# Notebook: a 78-residue minibinder against an AbiEii/AbiGii-family toxin protein

The target was a nucleotidyl transferase AbiEii/AbiGii toxin family protein from Gammaproteobacteria, possibly one domain of it. Proteins of this family are known as the toxin halves of bacterial toxin-antitoxin systems.

Target sequence: MDKDSPYYKQVSLLIRMLPVVATETVFALKGGTAINLFVRDFPRLSVDIDLAYLPLEPRDEALINVRAALQRITDRINTQPDIRAAFQDNKADELRIVVSSPVATIKIEVSPVARGTLHSAEIMPVQESVEDEFGYAEIQVVSLPDLYGGKLCAAMDRQHPRDLFDVRMLLGSEGISREILVGFLTYTLSHPRPINEVMSPNWQPLNEKFQAEFDGMTFEKVECEDWVSGLNG

Starting binder sequence: MRVEFIGGLFRLIIYRDDDDDDDDDDDEDREPIMIVDADPNTPYVQIVQRLYEEYKDDPEKLEEKILEYFARLLARFL

Computed backbone of the complex, before any changes:
């Protein structure tokens, strides 16, 4: 692994931040980092921390408590030398901490549109390969139906290579269980804009620019057209 | 899973299903596990609302129809 790559430095910073994030037990990890560093055996790099908010509070109360929790995380990060955290709350539906060191920047994000999870979150350690390279971390991680329900929705909405990569791994392993389908419908219903405008995605090969931005994050090549045939199983 | 629509904001409330055998409470006593504030103007919410209105007296059929719709949507995408 290239230790001088920006992504390597970002993952190193991310792993260092996870214990601080874990001090706020109202959050559970989701998204690409949960999939690739905790659930799967490190098939790609992932450089952001995406969080679910677990308490079932009325929307206005949840927003207050999420902001308070993120502020505490920000303050804790800022006690460390060489690291700065800035809390950004410009949009009520996108709350973000930007964490910077001299060599890397990562984001910690929460969207309080959905509160709770379909299944209980569980404390998980990072995969052994991640621990060997970057160090140990553990945190609450949302269940596989919550993870892949959200990922399938995101993949349908934005069709980003990272999302398609993650979905391919699901199709090659667990497939689409009933629980994952329930996750998909739940997170699709929660989506802030209509995504059915892209009902039949154009799977044409990604241009070289997209491949360059994604290629540095995986250890194996991805071909989009192979994924469609796997769904019929 | 149970789906409820609460006026104004089409709120999806999901309740714990069949994973607790000593839970003999009726639906009014069930604790929700997830709350989603859904936009009533999205086509997906409108479809689920229509299915709810057609099948609300048959919860098993309602769930079947919702799952069928979203399974077909996902299959067309994937």
């Amino acid at each position: 692994m290239d230790k001088d790559s920006p992504y390597y430095k970002q993952v190193s910073l991310l792993i260092r931040m996870l214990p601080v994030v874990a001090t706020e037990t109202v959050f559970a990890l989701k998204g690409g980092t949960a999939i690739n560093l905790f659930v799967r055996d490190f098939p790609r790099l992932s450089v952001d921390i995406d969080l679910a908010y677990l308490p079932l509070e009325p929307r206005d109360e949840a927003l207050i408590n999420v902001r308070a929790a993120l502020q505490r995380i920000t303050d804790r990060i800022n006690t460390q030398p060489d690291i700065r955290a800035a809390f950004q709350d410009n949009k009520a539906d996108e709350l973000r901490i930007v964490v910077s060191s001299p060599v890397a920047t990562i984001k910690i994000e929460v969207s309080p549109v959905a509160r709770g999870t379909l299944h209980s979150a569980e404390i998980m350690p990072v995969q052994e390969s991640v621990e060997d390279e970057f160090g140990y971390a553990e945190i609450q991680v949302v269940s596989l139906p919550d993870l892949y329900g959200g990922k399938l929705c995101a993949a349908m909405d934005r069709q980003h290579p990272r999302d398609l990569f993650d979905v391919r791994m699901l199709l090659g392993s667990e497939g689409i269980s009933r629980e994952i389908l329930v996750g998909f419908l739940t997170y699709t219903l929660s989506h802030p804009r209509p995504i059915n405008e892209v009902m039949s995605p154009n799977w044409q090969p990604l241009n070289e620019k997209f491949q360059a931005e994604f290629d540095g994050m995986t250890f194996e090549k991805v071909e989009c057209e192979d994924w469609v045939s796997g769904l019929n199983g | 899973m149970r789906v409820e629509f609460i006026g104004g904001l089409f709120r999806l409330i999901i309740y714990r299903d069949d994973d607790d055998d000593d839970d003999d409470d009726d639906d009014e006593d069930r604790e929700p596990i997830m709350i989603v504030d859904a936009d009533p103007n999205t086509p997906y919410v409108q479809i689920v609302q229509r299915l709810y209105e057609e099948y609300k007296d048959d919860p098993e059929k309602l769930e079947e129809k919702i799952l069928e719709y979203f399974a077909r949507l996902l299959a067309r995408f994937l």

Every structure and binding outcome below was computed, not measured, and could be mistaken.

## The site and the starting design

The site on the target combined a greasy helical surface (Leu181, Phe184, Leu185, Leu189 and neighbors) with two loops, one running from Pro112 to His119 and the other from His191 to Val198. Arg59, Arg115 and Arg178 added positive charge.

In the starting model, the binder's strand 3 lay along the first loop, where binder Asp37 paired with target Arg115. Helix 2 sat near target Thr188 and Ile195. Helix 3 covered the greasy surface with Leu67, Phe70, Leu73, Leu74 and Phe77, while its Glu63 met target Arg178.

Each step tested replacements on the best design so far, and they were carried forward only if binding was predicted to improve.

## Step 1: p.Phe70Tyr

In the p.Phe70Tyr variant, predicted recognition of the target was poorer. Phe70, in helix 3, had packed against target Phe184, Leu185, Thr188 and Leu189. Tyr70 kept the first three contacts but lost Leu189. The added hydroxyl probably suited these greasy surroundings less well than a plain ring.

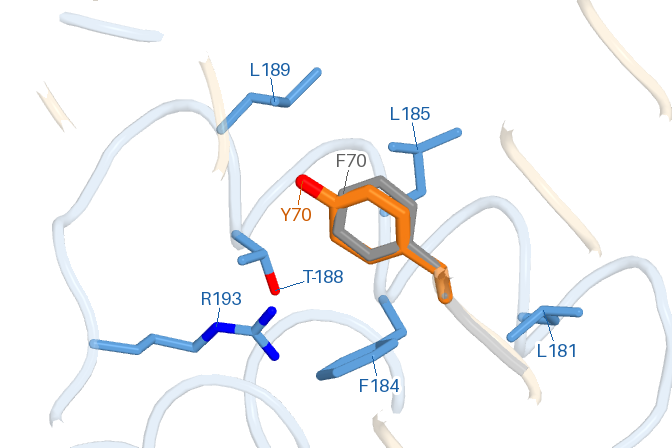
Close-up of p.Phe70Tyr near target Phe184, Leu185 and Leu189, with the old side chain gray, the new one orange, the target's residues blue, and the old binder laid onto the new pose. Only one of the repeated predictions is pictured each time, with dashes for its possible hydrogen bonds; only those that persist from model to model count as bonds in the text.

## Step 2: p.Phe70Ala

The likely effect of p.Phe70Ala was a predicted weakening of binding. The small Ala70 touched only target Leu181 and Leu185, so contact with Phe184, Thr188 and Leu189 was gone. Neighboring Leu67 picked up target Arg178 and Val182, but this apparently did not compensate. Lost side-chain bulk is the simplest explanation.

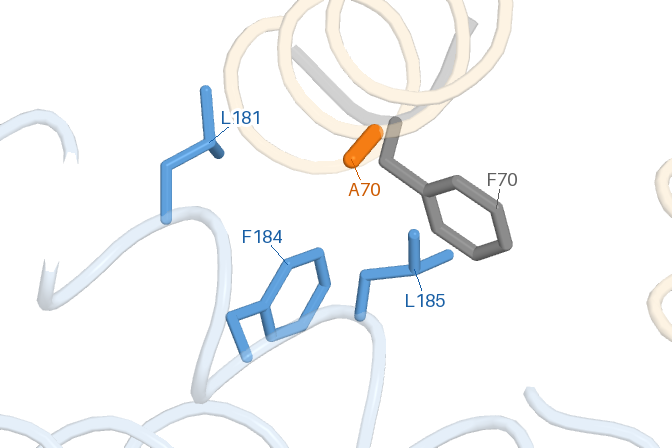
Close-up of p.Phe70Ala near target Leu181, Phe184 and Leu185, with the old binder laid onto the new pose.

## Step 3: p.Leu12Ile

p.Leu12Ile, when placed in the best design so far, was predicted to leave binding to the target where it was. Leu12, in strand 2, had packed against target Thr186; Ile12 rested on target Leu189 instead. The two side chains are similar in size and greasiness, which may be why the exchange cost nothing.

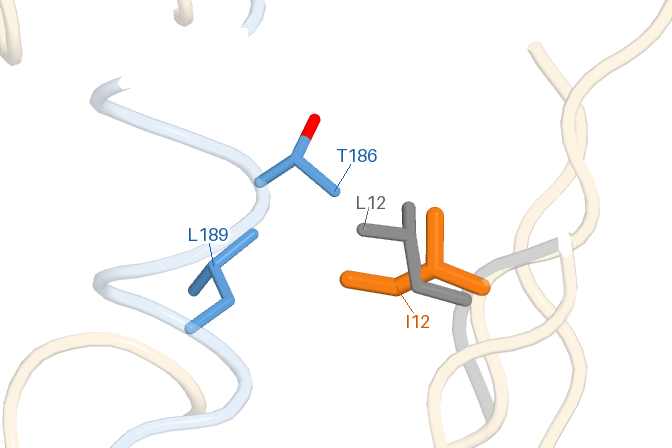
Close-up of p.Leu12Ile with target Thr186 and Leu189.

## Step 4: p.Phe70Glu

The p.Phe70Glu variant's engagement with the target likely faded. Glu70 still lay against target Phe184 and Leu185, and its side chain gained a hydrogen bond to the backbone of Leu185. Contact with Thr188 and Leu189 disappeared, however. Burying a negative charge among greasy residues was probably more costly than the new bond was worth.

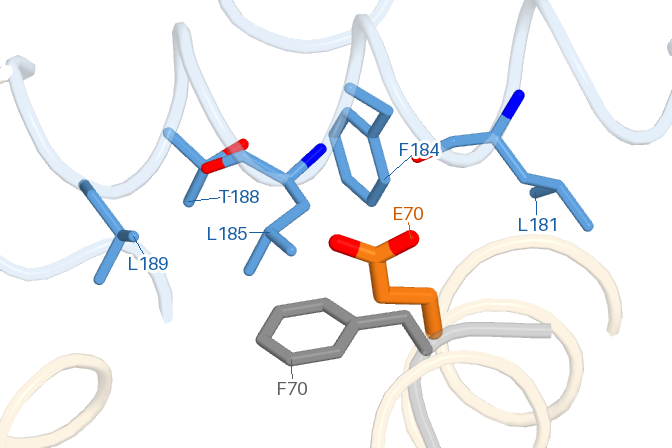
Close-up of p.Phe70Glu with target Phe184, Leu185, Thr188 and Leu189.

## Step 5: p.Leu12Ile + p.Met34Phe + p.Asp37Glu + p.Ala71Pro

The binder bearing p.Leu12Ile + p.Met34Phe + p.Asp37Glu + p.Ala71Pro was predicted to engage the target far less tightly than the best design so far. Before the change, Met34 packed along target Gly116 to Leu118 and on Thr186 and Tyr187, Asp37 paired with Arg115, and Ala71 met Leu181. The model gave no trustworthy placement for the variant, so its contacts cannot explain the loss. Proline's known tendency to disrupt helices is one possible cause, but the four replacements were not separated.

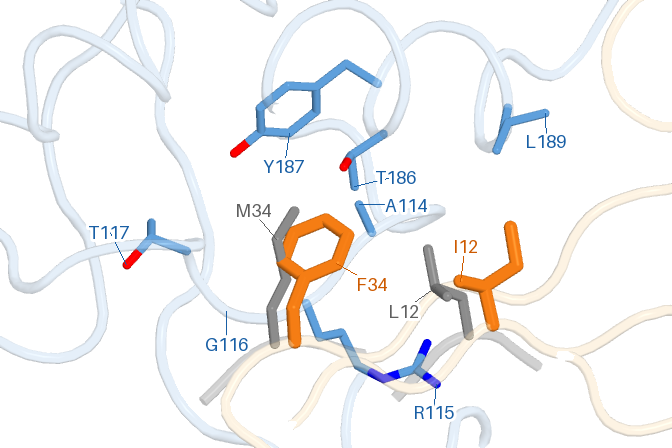
Close-up of p.Met34Phe and p.Leu12Ile with target Arg115, Thr117, Thr186 and Leu189.

## Step 6: p.Pro32Val

Regarding the target, the p.Pro32Val variant was predicted to be as good a binder as the best design so far. Pro32, in the loop before strand 3, packed against target Leu56, and Val32 did the same. One modest greasy side chain probably served as well as the other.

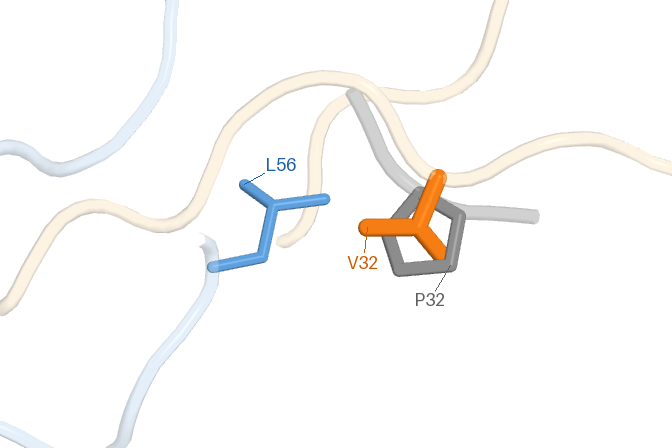
Close-up of p.Pro32Val with target Leu56.

## Step 7: p.Leu74Ile

In the p.Leu74Ile variant, predicted recognition of the target was intact. Leu74, in helix 3, had contacted target Leu152, Ile176 and Phe184; Ile74 kept the last two. The retained greasy contact was probably enough to offset the loss of Leu152.

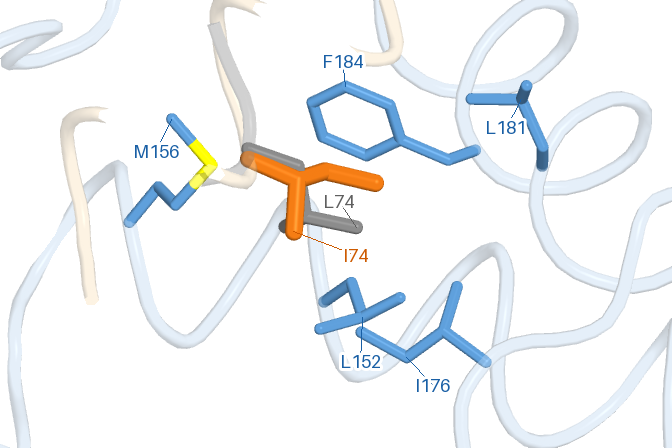
Close-up of p.Leu74Ile with target Leu152, Ile176 and Phe184.

## Step 8: p.Ile66Thr + p.Ala71Glu + p.Phe77Ser + p.Leu78Arg

The likely effect of p.Ile66Thr + p.Ala71Glu + p.Phe77Ser + p.Leu78Arg was a large predicted weakening of binding. All four lay in or just after helix 3. Phe77 had packed on target Ala155, Met156 and Pro201, but Ser77 reached only Met156. Leu78 had packed on Leu171 and Ile176, while Arg78 merely grazed Leu171. Thr66 and Glu71 still touched Leu185 and Leu181 respectively, yet the whole pose moved. Polar side chains on a greasy face probably hurt, though no single replacement can be blamed.

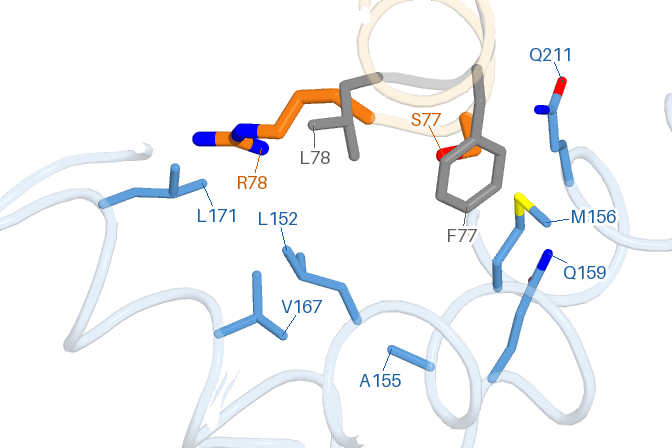
Close-up of p.Phe77Ser and p.Leu78Arg with target Ala155, Met156 and Leu171.

## Step 9: p.Thr42Asn

p.Thr42Asn, when placed in the best design so far, was predicted to shift binding to the target favorably. Thr42, in the loop before helix 2, had only brushed target His191. The Asn42 side chain formed a hydrogen bond to the backbone of target Thr188. Binder Met1 and Val45 also gained contacts, with Leu118 and Leu189. The new polar bond is a plausible source of the gain. Asn42 was carried forward.

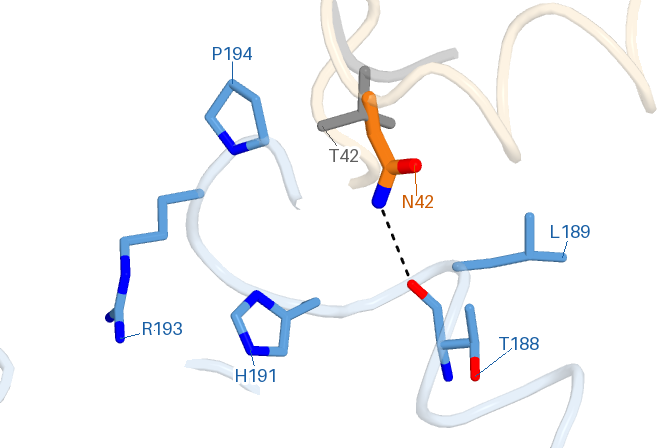
Close-up of p.Thr42Asn with target Thr188, Leu189 and His191.

## Step 10: p.Pro43Ile

The p.Pro43Ile variant's engagement with the target likely remained steady. In the Asn42 design, Pro43 at the start of helix 2 had only a marginal contact with target Ile195, and Ile43 had an equally marginal one with Glu197. With so little contact on either side of the change, little effect would be expected.

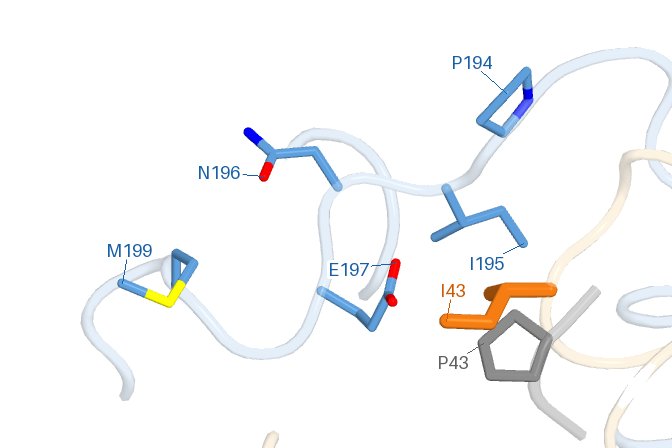
Close-up of p.Pro43Ile with target Pro194, Ile195 and Glu197.

## Step 11: p.Ala75Met

The binder bearing p.Ala75Met was predicted to engage the target as tightly as the best design so far did. Neither Ala75, in helix 3, nor the longer Met75 held a lasting contact with the target. Met1 lost its contact with target Leu118, without visible cost. Position 75 probably lay too far outside the interface to matter.

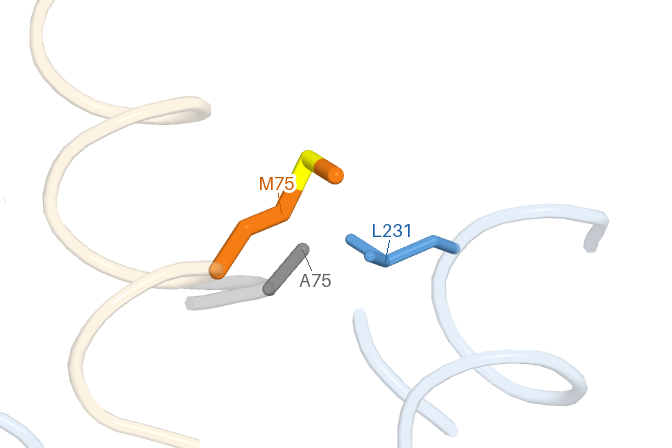
Close-up of p.Ala75Met with target Leu231.

## Step 12: p.Leu12Ile + p.Ile33Thr + p.Ile35Leu + p.Val36Ile

Regarding the target, the p.Leu12Ile + p.Ile33Thr + p.Ile35Leu + p.Val36Ile variant was predicted to be a better binder than the best design so far. Thr33 kept its backbone pairing with target Thr117 and its packing on Leu118, and its side chain added hydrogen bonds to the backbone of both. Leu35 preserved the contacts of Ile35 with Leu56 and Arg115. Ile12 packed on Thr186 where Leu12 had packed on Leu189, and Ile36 kept Ser190 but lost Ala114. The bonds from Thr33 may have helped, but the four were not tested apart here. All were carried forward.

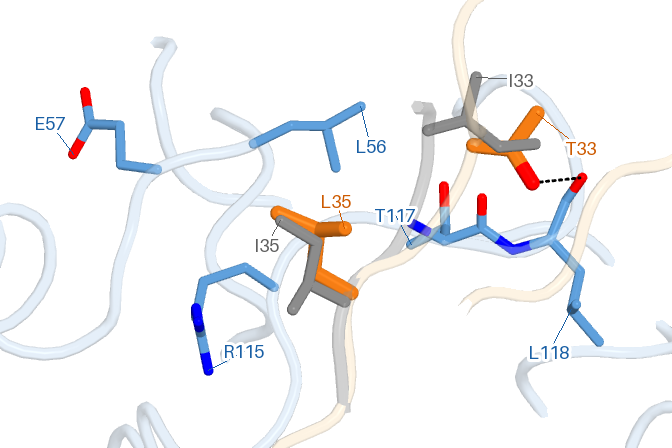
Close-up of p.Ile33Thr and p.Ile35Leu with target Leu56, Arg115, Thr117 and Leu118.

## Step 13: p.Ile14Leu

In the p.Ile14Leu variant, predicted recognition of the target was better. Ile14, in a loop after strand 2, had scarcely met target Leu118; Leu14 packed against both Leu118 and His119. One side-chain bond from Thr33 to the Thr117 backbone was lost, while Met1, Ile12 and Ile36 gained greasy contacts. Fuller packing by Leu14 probably outweighed the lost bond. Leu14 was carried forward.

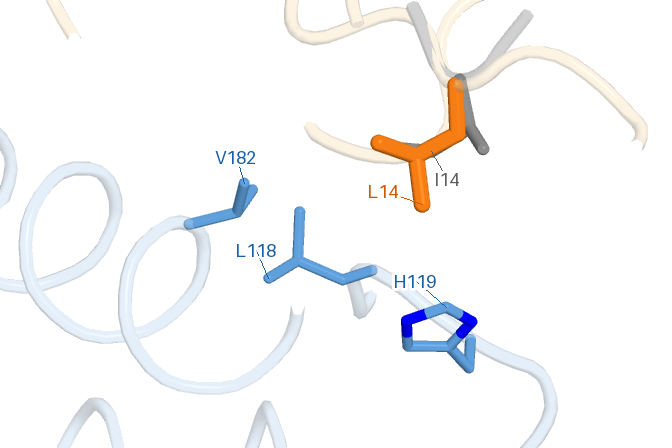
Close-up of p.Ile14Leu with target Leu118, His119 and Val182.

## Step 14: p.Asp37Ser

The likely effect of p.Asp37Ser was that binding became weaker, according to the prediction. In the best design so far, strand 3 residue Asp37 formed salt bridges with target Arg59 and Arg115, and its backbone paired with Val113. Ser37 held none of these contacts. A neutral side chain cannot form a salt bridge with the two arginines, which probably explains much of the loss.

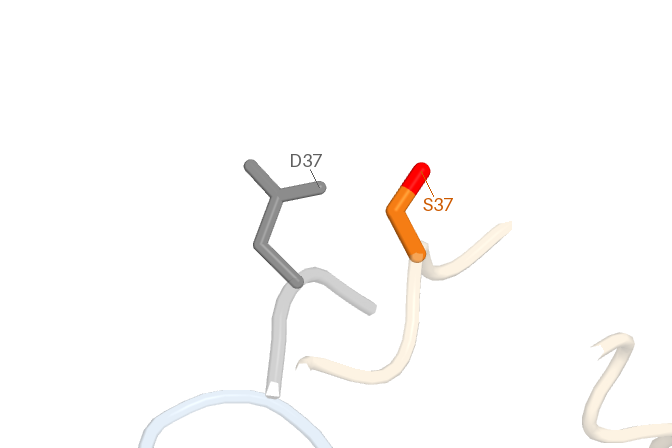
Close-up of p.Asp37Ser, with the old binder laid onto the new pose and no target residue near enough to be drawn.

## Step 15: p.Tyr44Leu

p.Tyr44Leu, when placed in the best design so far, was predicted to shift binding to the target unfavorably. Tyr44, in helix 2, had packed on target Thr188 and Ile195, with a side-chain hydrogen bond to the backbone of Ile195. Leu44 only skimmed Thr188 and Leu189. Losing the aromatic ring's contact with Thr188 may have been the main cost.

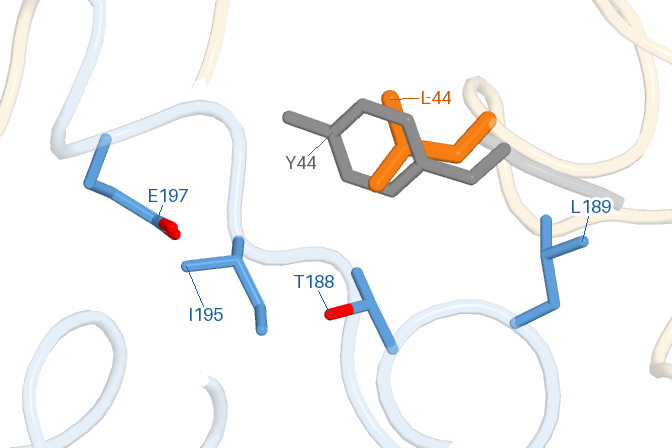
Close-up of p.Tyr44Leu with target Thr188, Leu189 and Ile195.

## Step 16: p.Tyr44His

The p.Tyr44His variant's engagement with the target likely remained steady. His44 lost both the packing on target Ile195 and the hydrogen bond to its backbone, but it still packed on Thr188. Those Ile195 contacts therefore seemed dispensable, and an aromatic ring against Thr188 may have been sufficient.

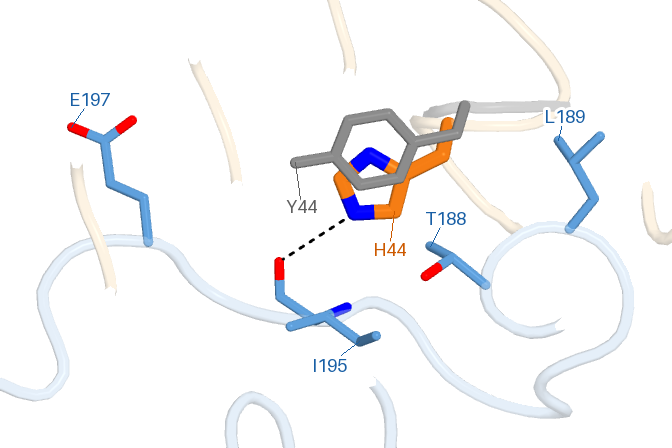
Close-up of p.Tyr44His with target Thr188, Leu189 and Ile195.

## Step 17: p.Leu35Tyr + p.Asp37Trp + p.Asp39Lys + p.Phe70Leu

The binder bearing p.Leu35Tyr + p.Asp37Trp + p.Asp39Lys + p.Phe70Leu was predicted to engage the target far less tightly than the best design so far. Leu35 had packed on target Leu56, Asp37 had paired with Arg59 and Arg115, Asp39 had lightly touched Pro192, and Phe70 had covered Phe184, Leu185 and Thr188. No reliable pose emerged for the variant. Removing the negative charge at 37 probably contributed, but the share of each replacement is unknown.

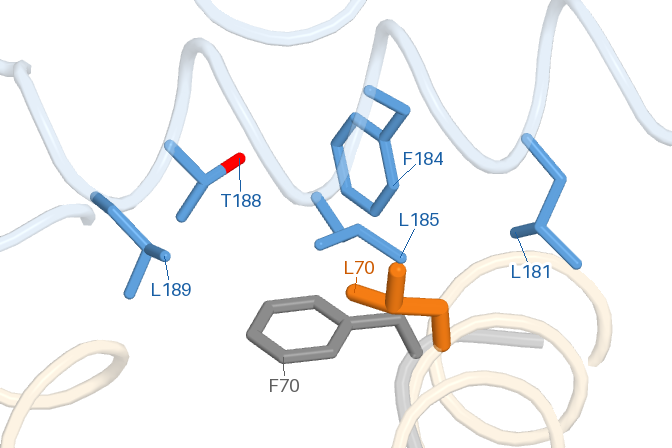
Close-up of p.Phe70Leu with target Phe184, Leu185 and Thr188, with the variant laid onto the earlier design's pose.

## Step 18: p.Tyr44Leu + p.Val48Phe + p.Glu63Arg + p.Ala71Leu

Regarding the target, the p.Tyr44Leu + p.Val48Phe + p.Glu63Arg + p.Ala71Leu variant was predicted to be a far worse binder than the best design so far. Leu44 kept Thr188, Phe48 added Leu185 to the Leu189 contact of Val48, and Leu71 still met Leu181. In contrast, Arg63 faced target Arg178, where Glu63 had formed a salt bridge. That like-charge encounter probably hurt, although the replacements were made together.

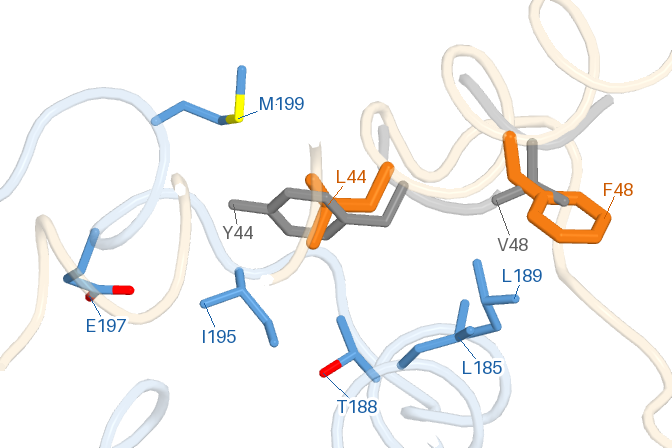
Close-up of p.Tyr44Leu and p.Val48Phe with target Leu185, Thr188, Leu189 and Ile195.

## The best design overall

The design from step 13 remained the best. It carried p.Leu12Ile + p.Ile14Leu + p.Ile33Thr + p.Ile35Leu + p.Val36Ile + p.Thr42Asn, and it was predicted to bind far better than the starting design.

Final binder sequence: MRVEFIGGLFRIILYRDDDDDDDDDDDEDREPTMLIDADPNNPYVQIVQRLYEEYKDDPEKLEEKILEYFARLLARFL

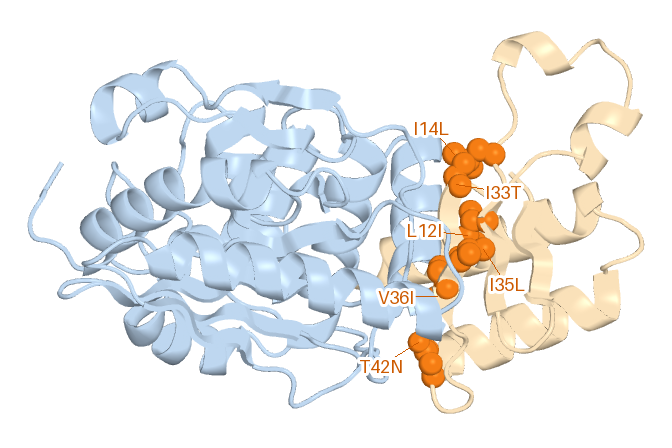
The whole final complex, with the target pale blue, the binder pale orange, and the side chains that differ from the start shown as orange spheres.

## What this target wants from a binder

The predictions favored a greasy helix 3 against the target's helical surface. Position 70 was the clearest case: phenylalanine outperformed tyrosine, alanine and glutamate, each tested alone. Position 74 accepted leucine or isoleucine. Polar replacements at 66, 71, 77 and 78 are best avoided as a group, since they were never separated.

Charge should complement the target's arginines. Aspartate at 37 was favored opposite Arg59 and Arg115, and serine there was predicted to be worse. Glutamate at 63 suits Arg178; arginine appeared there only in a poor combination, so the warning against it is less certain.

Along the loops, the predictions favored asparagine at 42, which reached the Thr188 backbone, and leucine at 14, which packed on Leu118 and His119. Threonine at 33 looked promising, but its benefit was never isolated from those of its three companions. At 44, tyrosine and histidine were about equal and leucine was worse, which points to an aromatic ring. Positions 32, 43 and 75 tolerated the single replacements tried, so they offer room for change rather than obvious gains.